# A minibinder interface on a Planctomycetota AAA domain protein

The starting design was a 63-residue minibinder that met its target, an AAA domain-containing protein from Planctomycetota, through an N-terminal loop and two helices.

Target sequence, possibly one domain of the protein: MTRLVSIANQKGGVGKTTTAVNLSAGLALSGRRVLLVDLDPQGNASTGLGLPKAAAEYSASTLFTFPEAAANLPVETHVENLYVIEGSLSLLDMESQLADEPDKHLRLRQACSVLAELFSVVVIDCPPSLGLLTMNALNASDYLLIPIQCEYFSMEGLTQILKVTKEIRAATNPSLELGGILFTMYQPEVKLAQEVKDEVMRHFRREVFSTVIARDVALSEAQSFAKTIFEYAPRSVGARNYVELTKEVIRQWSTNV

Starting design: MLDFEPFDGDQEERAKRAAREILAILAADDDDDDDAIDAALEGFTPREVFFIMWLVGDPDFDQ

A model of the two together, with the target as the first chain:
Amino acid sequence: MTRLVSIANQKGGVGKTTTAVNLSAGLALSGRRVLLVDLDPQGNASTGLGLPKAAAEYSASTLFTFPEAAANLPVETHVENLYVIEGSLSLLDMESQLADEPDKHLRLRQACSVLAELFSVVVIDCPPSLGLLTMNALNASDYLLIPIQCEYFSMEGLTQILKVTKEIRAATNPSLELGGILFTMYQPEVKLAQEVKDEVMRHFRREVFSTVIARDVALSEAQSFAKTIFEYAPRSVGARNYVELTKEVIRQWSTNV
Amino acid sequence: MLDFEPFDGDQEERAKRAAREILAILAADDDDDDDAIDAALEGFTPREVFFIMWLVGDPDFDQ
């Protein structure tokens, strides 16, 4: 049974794309057939895997305009078992193009049902917003993964995305589950980071992954070389953290089966 | 191991030996383990390296 996972947070710079790339790679390296859907107009996940920018008709925007063509969009990456549908700037047009459609937040679901026949796992890298693109991803997904940094406004931001998630579960996607909250770029020596982490843990202990992604310069270096962390620096703290996350995510799905 | 698609038996055993070697290096607690670990990973494919590091981090491995 295919698992669809959205990686989302409306705040930018929280390690969302790093997590999308390296979790997708970890799942693929474990032997699963994985699709990463780059739903960010900037295409950072696509660039981080070394893919040239695709023309609009071969990019993620086509999932919204021609969902029946979805099976033709995935391209191979250099990572065994990992495929990508690339993000592009044409995604910026989807809000206006779909503005008057009564089902504007449900357009990705049809394409995802086609993709689910081809892959064991579909990971969706959402843009840093709670707009149309993210709403479509959540309505198509089984799980939501929320990467957060431990900074001053993190609880407020978390409350916002969880409220939206509850509204979607009550209305358009009852099967959507919170897959987990992931602390990213964590610096245990920083007092504010400790305080924010403790605050989140007090409210959401069961929803927080045991895995924490440390701040590790190797993660950003890997992206600049278009390599996964497992290729770039396999013994780095960042690589070990994403191996640990991959294990935890697989165990979570095994429990649900 | 339940969570991995199978390696052939030779690949798996080579990866397990490398994982045990890395665990022994880490147990010695020397400051410059990096070169020894890099040497232990030499010649493995990216998927094999991922599996090795998976085993190194697994508390149930080799018990």
């Amino acid at each position: 049974m295919t698992r669809l996972v959205s990686i989302a947070n409306q705040k930018g710079g929280v390690g969302k794309t790093t997590t999308a790339v390296n979790l997708s790679a970890g799942l693929a390296l474990s032997g699963r057939r994985v699709l990463l859907v780059d739903l960010d107009p900037q295409g950072n996940a696509s660039t981080g895997l070394g893919l040239p920018k695709a023309a609009a008709e071969y990019s993620a925007s086509t999932l919204f305009t021609f969902p029946e063509a979805a099976a033709n969009l995935p391209v191979e990456t250099h990572v065994e078992n990992l495929y990508v549908i690339e993000g592009s700037l044409s995604l910026l047009d989807m809000e206006s193009q779909l503005a008057d459609e009564p089902d504007k937040h449900l357009r990705l679901r049809q394409a995802c049902s086609v993709l689910a026949e081809l892959f064991s796992v579909v990971v969706i890298d959402c843009p840093p917003s709670l707009g149309l693109l993210t709403m479509n991803a959540l309505n198509a997904s089984d799980y939501l993964l929320i990467p957060i940094q431990c900074e001053y406004f993190s609880m407020e931001g978390l409350t916002q995305i969880l409220k939206v998630t509850k509204e979607i579960r009550a209305a358009t996607n009852p099967s959507l589950e919170l897959g987990g909250i992931l602390f990213t770029m964590y610096q245990p020596e920083v007092k504010l980071a400790q305080e924010v982490k403790d605050e989140v843990m007090r409210h959401f202990r069961r929803e927080v992954f045991s895995t924490v992604i440390a701040r590790d310069v190797a993660l950003s270096e890997a992206q600049s070389f278009a390599k996964t962390i497992f290729e770039y620096a396999p013994r780095s703290v960042g690589a070990r953290n994403y191996v640990e996350l991959t294990k935890e995510v697989i165990r979570q799905w095994s429990t649900n089966v | 191991m339940l969570d991995f698609e199978p390696f052939d038996g030779d690949q798996e055993e080579r990866a397990k030996r490398a994982a045990r070697e890395i665990l022994a290096i880490l147990a010695a607690d020397d400051d410059d383990d990096d070169d020894a670990i890099d040497a232990a990973l030499e010649g493995f494919t990216p998927r094999e390296v991922f599996f090795i590091m998976w085993l190194v981090g697994d508390p149930d491995f080799d018990q």

Binder helix 3 laid F50 and W54 against a largely nonpolar patch that included target L29, F230, V243 and I250. Helix 2 offered D34 and D38 to target R235, while the N-terminal loop ran alongside target S30, G31 and R32.

All structures and outcomes here were computed, not measured in the laboratory. Each variant was made from, and compared with, the best design so far, called the parent.

## The end of helix 3

W54R replaced a tryptophan that lay against target V243, K247 and I250 and made a backbone hydrogen bond to K247. The predicted loss was large. The variant could not be placed reliably on the target, perhaps because a flexible, charged arginine is a poor stand-in for a broad ring covering nonpolar surface.

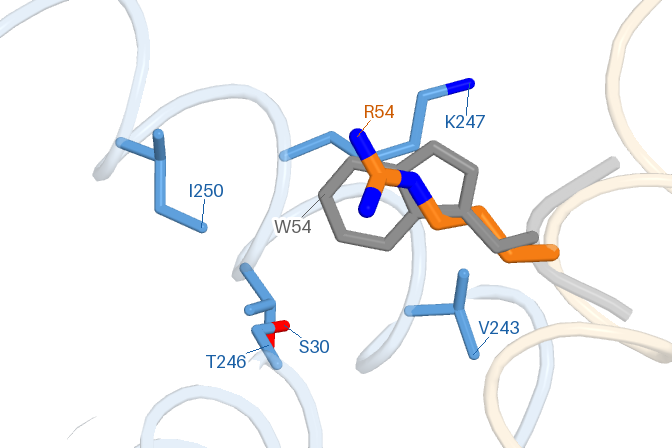
W54R near target V243, K247 and I250, with the old side chain in gray, the new one in orange and target residues in blue. Each close-up shows one of several predicted models, with close polar atoms joined by dashes; only those that persist from model to model count as bonds in the text.

G57A added a methyl group where the binder only grazed target K247. It underperformed in silico. Alanine made fuller contact with K247, but binder W54 lost its hydrogen bond to that lysine, suggesting that even a small side chain disturbed the local fit.

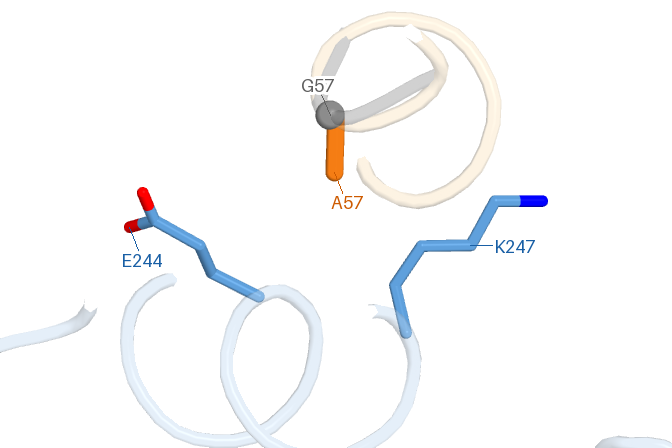
G57A beside target E244 and K247, with the old binder laid onto the new pose.

## The N-terminal loop

E5K reversed the charge of a residue that touched target G31 and shared a backbone-to-backbone hydrogen bond with S30. Computed binding stayed about level, and the parent was retained. Lysine preserved both contacts, which apparently did not need a negative charge.

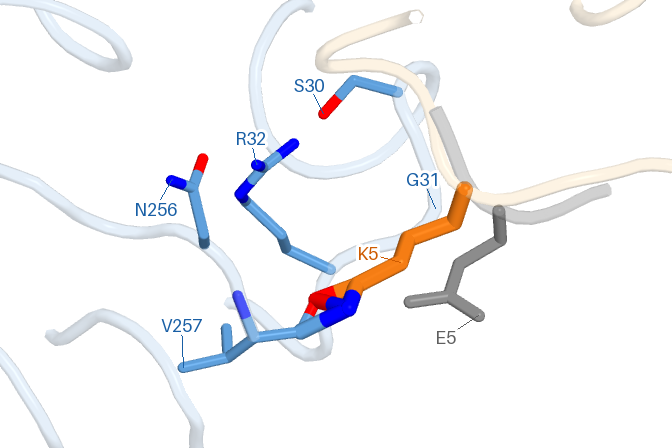
E5K near target S30, G31 and R32.

F4Y added a hydroxyl to the ring resting on target S30. This variant scored below the parent. The pose shifted and the tyrosine met G31 instead. Binder E5 lost its backbone bond to S30, while binder D3 lost its hydrogen bond to R32 and its contact with I250, leaning against R32 instead. Accommodating the hydroxyl may have pulled the loop out of register.

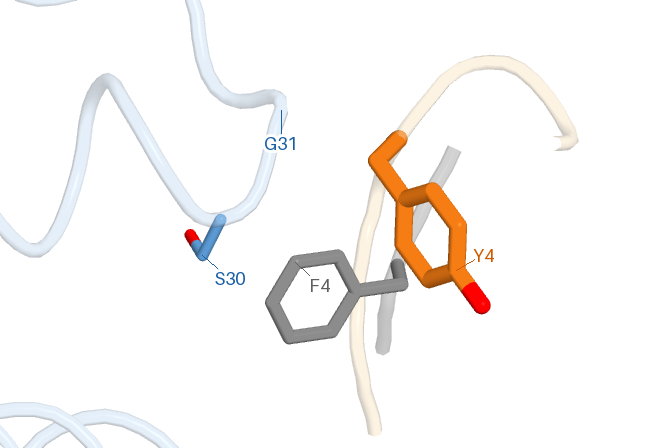
F4Y beside target S30 and G31, with the old binder laid onto the new pose.

## The middle of helix 3

M53Q put an amide in place of a methionine that leaned on target R235. Computed binding went down. Glutamine traded that contact for a hydrogen bond to the backbone of target P234, which probably did not repay the cost of drawing a polar group out of water.

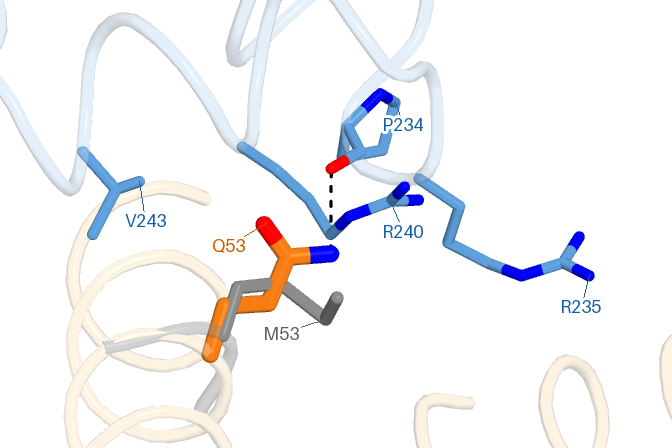
M53Q among target P234, R235, R240 and V243.

F50A removed the ring nestled among target G26, L29, F230 and V243. The variant came out far behind in the prediction. No dependable pose emerged, consistent with the ring being an anchor that a methyl group could not replace.

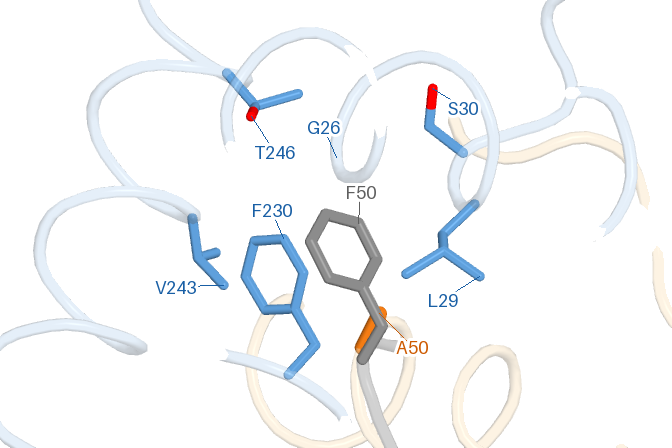
F50A facing target G26, L29, F230 and V243.

## The acidic face of helix 2

D38S replaced an aspartate that formed a salt bridge with target R235. It scored far below the parent. Serine hydrogen-bonded to the backbone of R235 instead. In the binder's loop, L2 gained contact with target S30, but D3 and E5 lost their backbone bonds and D3 left target I250. Both the missing charge and the loosened loop may have contributed.

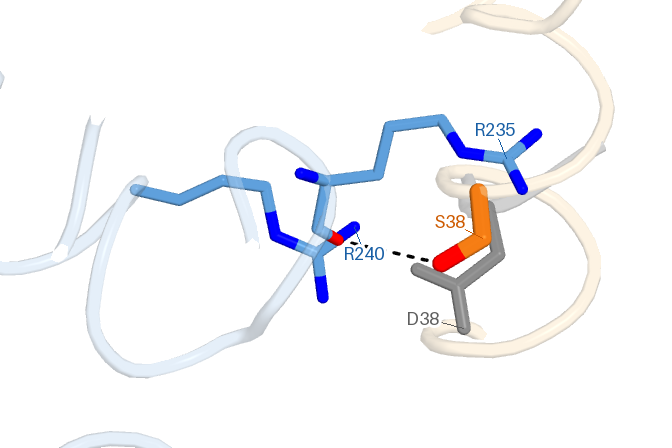
D38S near target R235 and R240, with the old binder laid onto the new pose.

D38A exchanged the same salt-bridging aspartate for alanine. This brought a predicted loss, though a smaller one than serine did. Alanine touched target R235 and bonded to it through its own backbone, while binder D34 lost its close packing there. Both substitutions suggest that a neutral hydrogen bond could not replace the charge pair, although why only serine disturbed the loop is unclear.

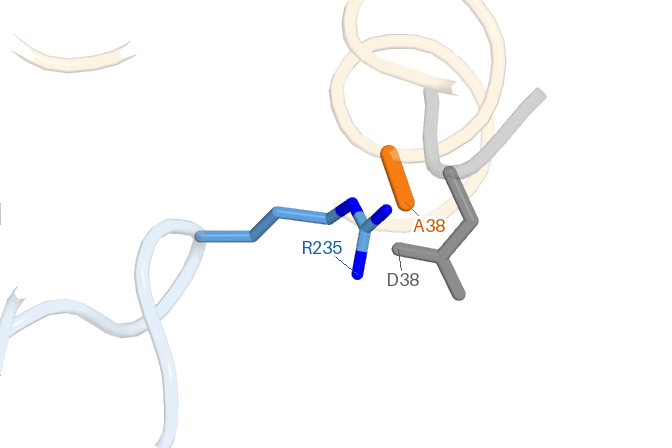
D38A beside target R235.

## Around target S30

E5D shortened the glutamate that lay by target G31 and paired with the S30 backbone. It came out behind in the prediction. Aspartate held no lasting contact, and the pose moved: binder D3 let go of R32 and I250, while D34 and I37 picked up target R240, and D34 moved its packing from R235 to V237. Since lysine had been tolerated, aspartate's different backbone preferences are a likelier cause than charge.

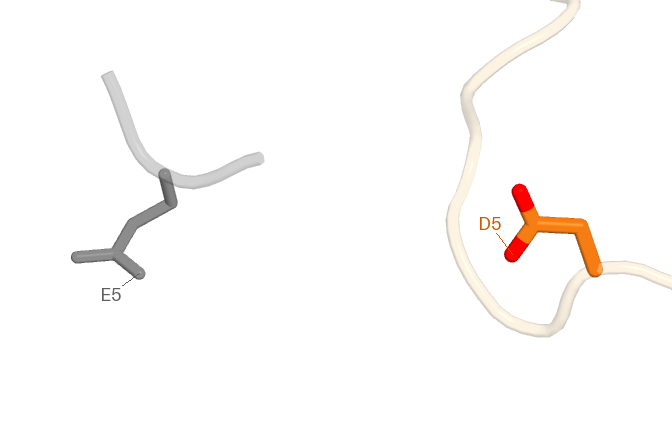
E5D with the old binder laid onto the new pose and no target residue close enough to draw.

F50I swapped the ring contacting target G26, L29, F230 and V243 for a branched aliphatic group. Computed binding fell steeply. The complex had no trustworthy arrangement, suggesting that the site needed a particular size and shape as well as hydrophobicity.

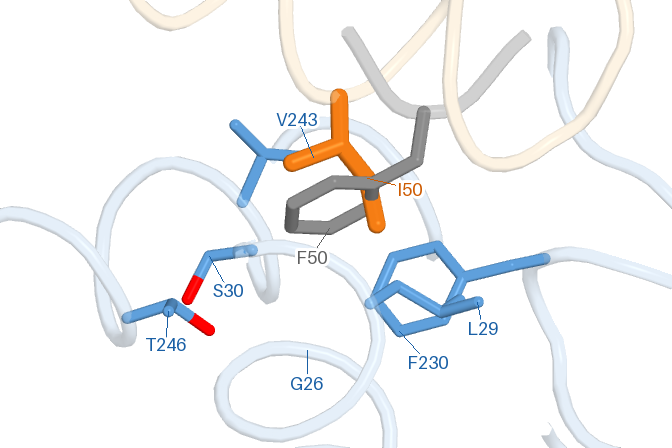
F50I facing target G26, L29, F230 and V243.

E5H placed an imidazole at the position bordering target S30 and G31. It scored about even with the parent and was not carried forward. Histidine kept the existing contacts, added a hydrogen bond to the G31 backbone and touched R32. Such additions at the interface's edge may be worth little more than the contacts with water they replace.

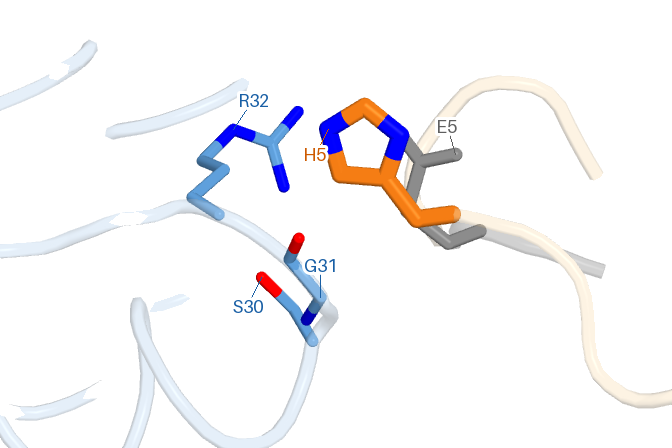
E5H alongside target S30, G31 and R32.

## The start of helix 3

P46L replaced a proline that had no consistent contact with the target. The variant outperformed the parent in silico and became the new parent. Leucine reached target L29, F230 and E231, probably extending the nonpolar cluster around binder F50, which also touched L29 and F230.

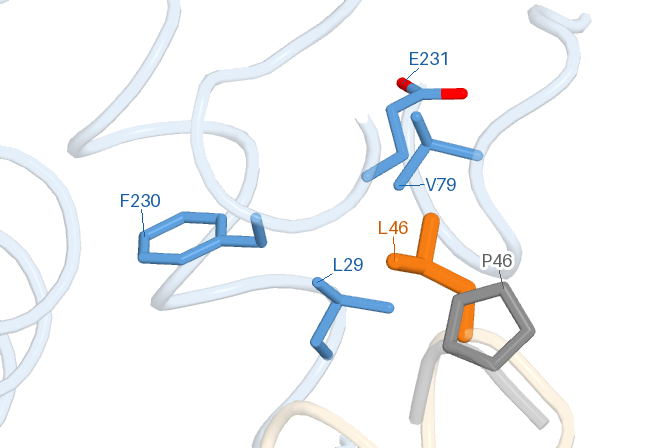
P46L near target L29, V79, F230 and E231.

F50L, made with L46 in place, changed a ring that now touched target T246 as well as G26, L29, F230 and V243. The result was a predicted loss. Leucine held G26, L29 and F230 but missed V243 and T246, while binder W54 picked up S30 and T246. Leucine seemed to mimic the ring only in part. It fared better than isoleucine, though the two were made from different parents.

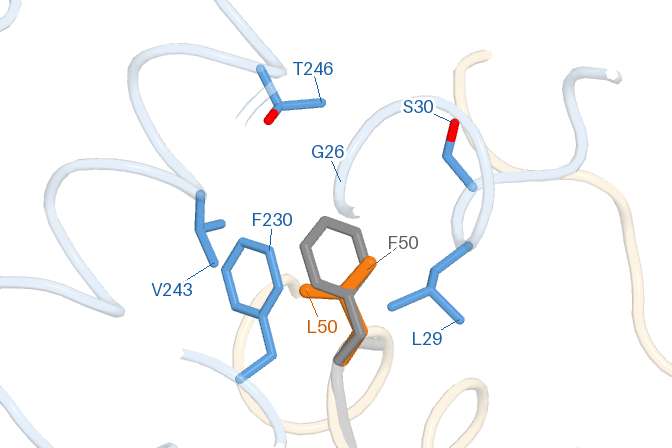
F50L among target G26, L29, F230, V243 and T246.

## Helix 1

L26E introduced an acid where the binder's leucine had made no stable target contact. Computed binding went up, and this variant, carrying P46L/L26E, became the parent. Glutamate formed a salt bridge with target R240, and binder M53 also settled against that arginine. The likely benefit was a charge partner for a basic residue beside the existing interface.

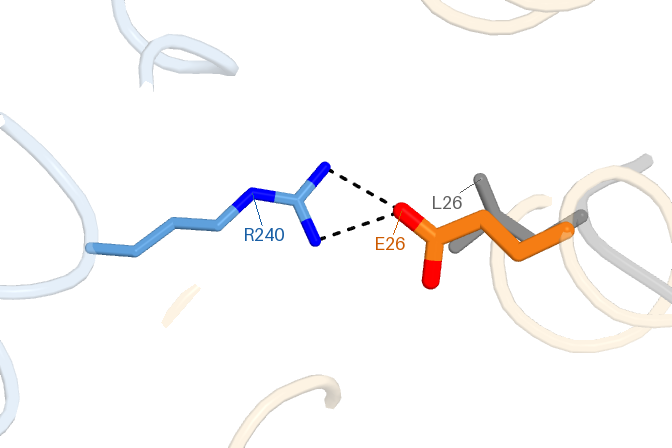
L26E beside target R240.

## The central patch and its surroundings

F50D put a carboxylate in place of the ring, by then in contact with target G26, L29, S30, F230, V243 and T246. It underperformed by a wide margin in silico. No convincing pose was found, presumably because aspartate both underfilled the site and brought a charge into nonpolar surroundings.

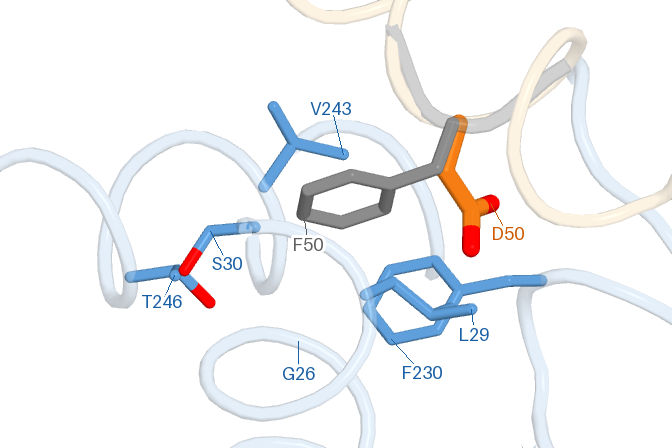
F50D laid onto the earlier design's pose, near target L29, F230, V243 and T246.

E5L made a nonpolar residue of a glutamate whose only contact in this parent was its backbone bond with target S30. The prediction was essentially unchanged, so the parent stayed. Leucine kept the bond and touched G31. As with lysine and histidine, preserving the backbone pairing seemed to matter more than side-chain chemistry.

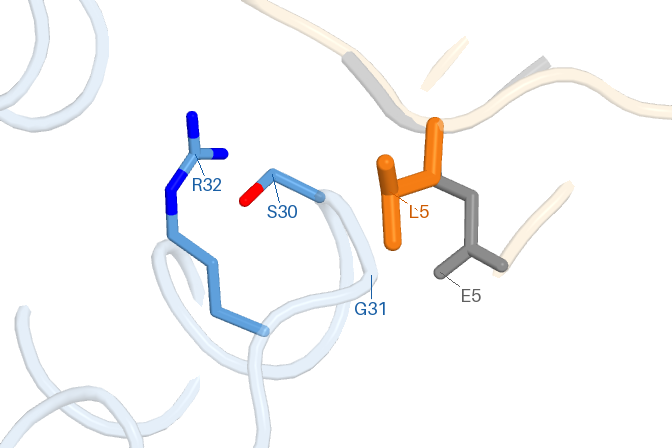
E5L alongside target S30, G31 and R32.

E21R reversed a charge on binder helix 1, at a position with no persistent target contact. It came out roughly level in the prediction and was not kept. Arginine found no partner either, which probably explains the indifference.

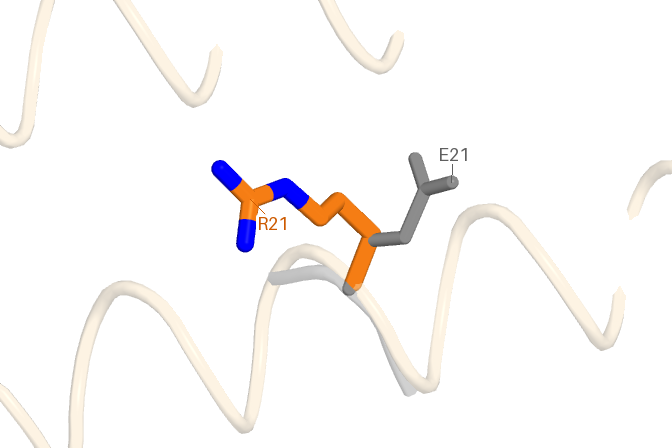
E21R, with no target residue close enough to draw.

## The interface as a whole

The best design overall carried L26E/P46L. It came out far ahead of the starting design in the prediction, and its interface was modelled with confidence.

Final design: MLDFEPFDGDQEERAKRAAREILAIEAADDDDDDDAIDAALEGFTLREVFFIMWLVGDPDFDQ

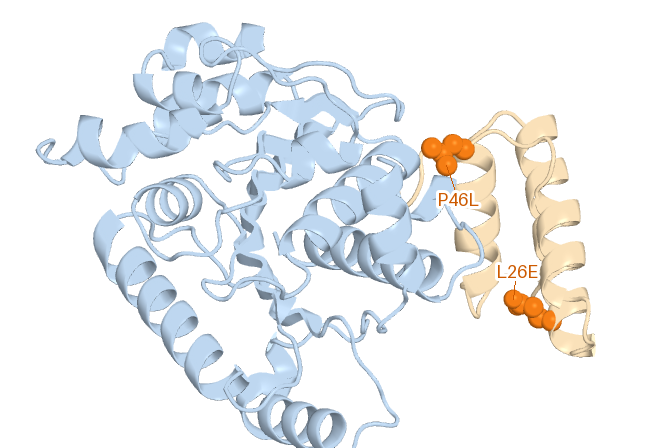
The final complex, with the target in pale blue, the binder in pale orange and the side chains changed by L26E/P46L as orange spheres.

The predictions favor a binder that covers the target's nonpolar patch with large side chains from helix 3: phenylalanine at 50, tryptophan at 54, and leucine at 46 to extend the coverage of target L29 and F230. Nearby, they prefer methionine to glutamine at binder position 53, and glycine to alanine at 57. Around that core they favor acids facing the target's arginines, with binder D34 and D38 at R235 and E26 at R240.

The binder's N-terminal loop appears to need its backbone bonds to target S30 and R32, and position 5 can vary as long as those survive. The changes to avoid, by these predictions, are smaller or charged residues at the aromatic anchors, removal of the charge at 38, and substitutions that displace the loop, such as tyrosine at 4 or aspartate at 5.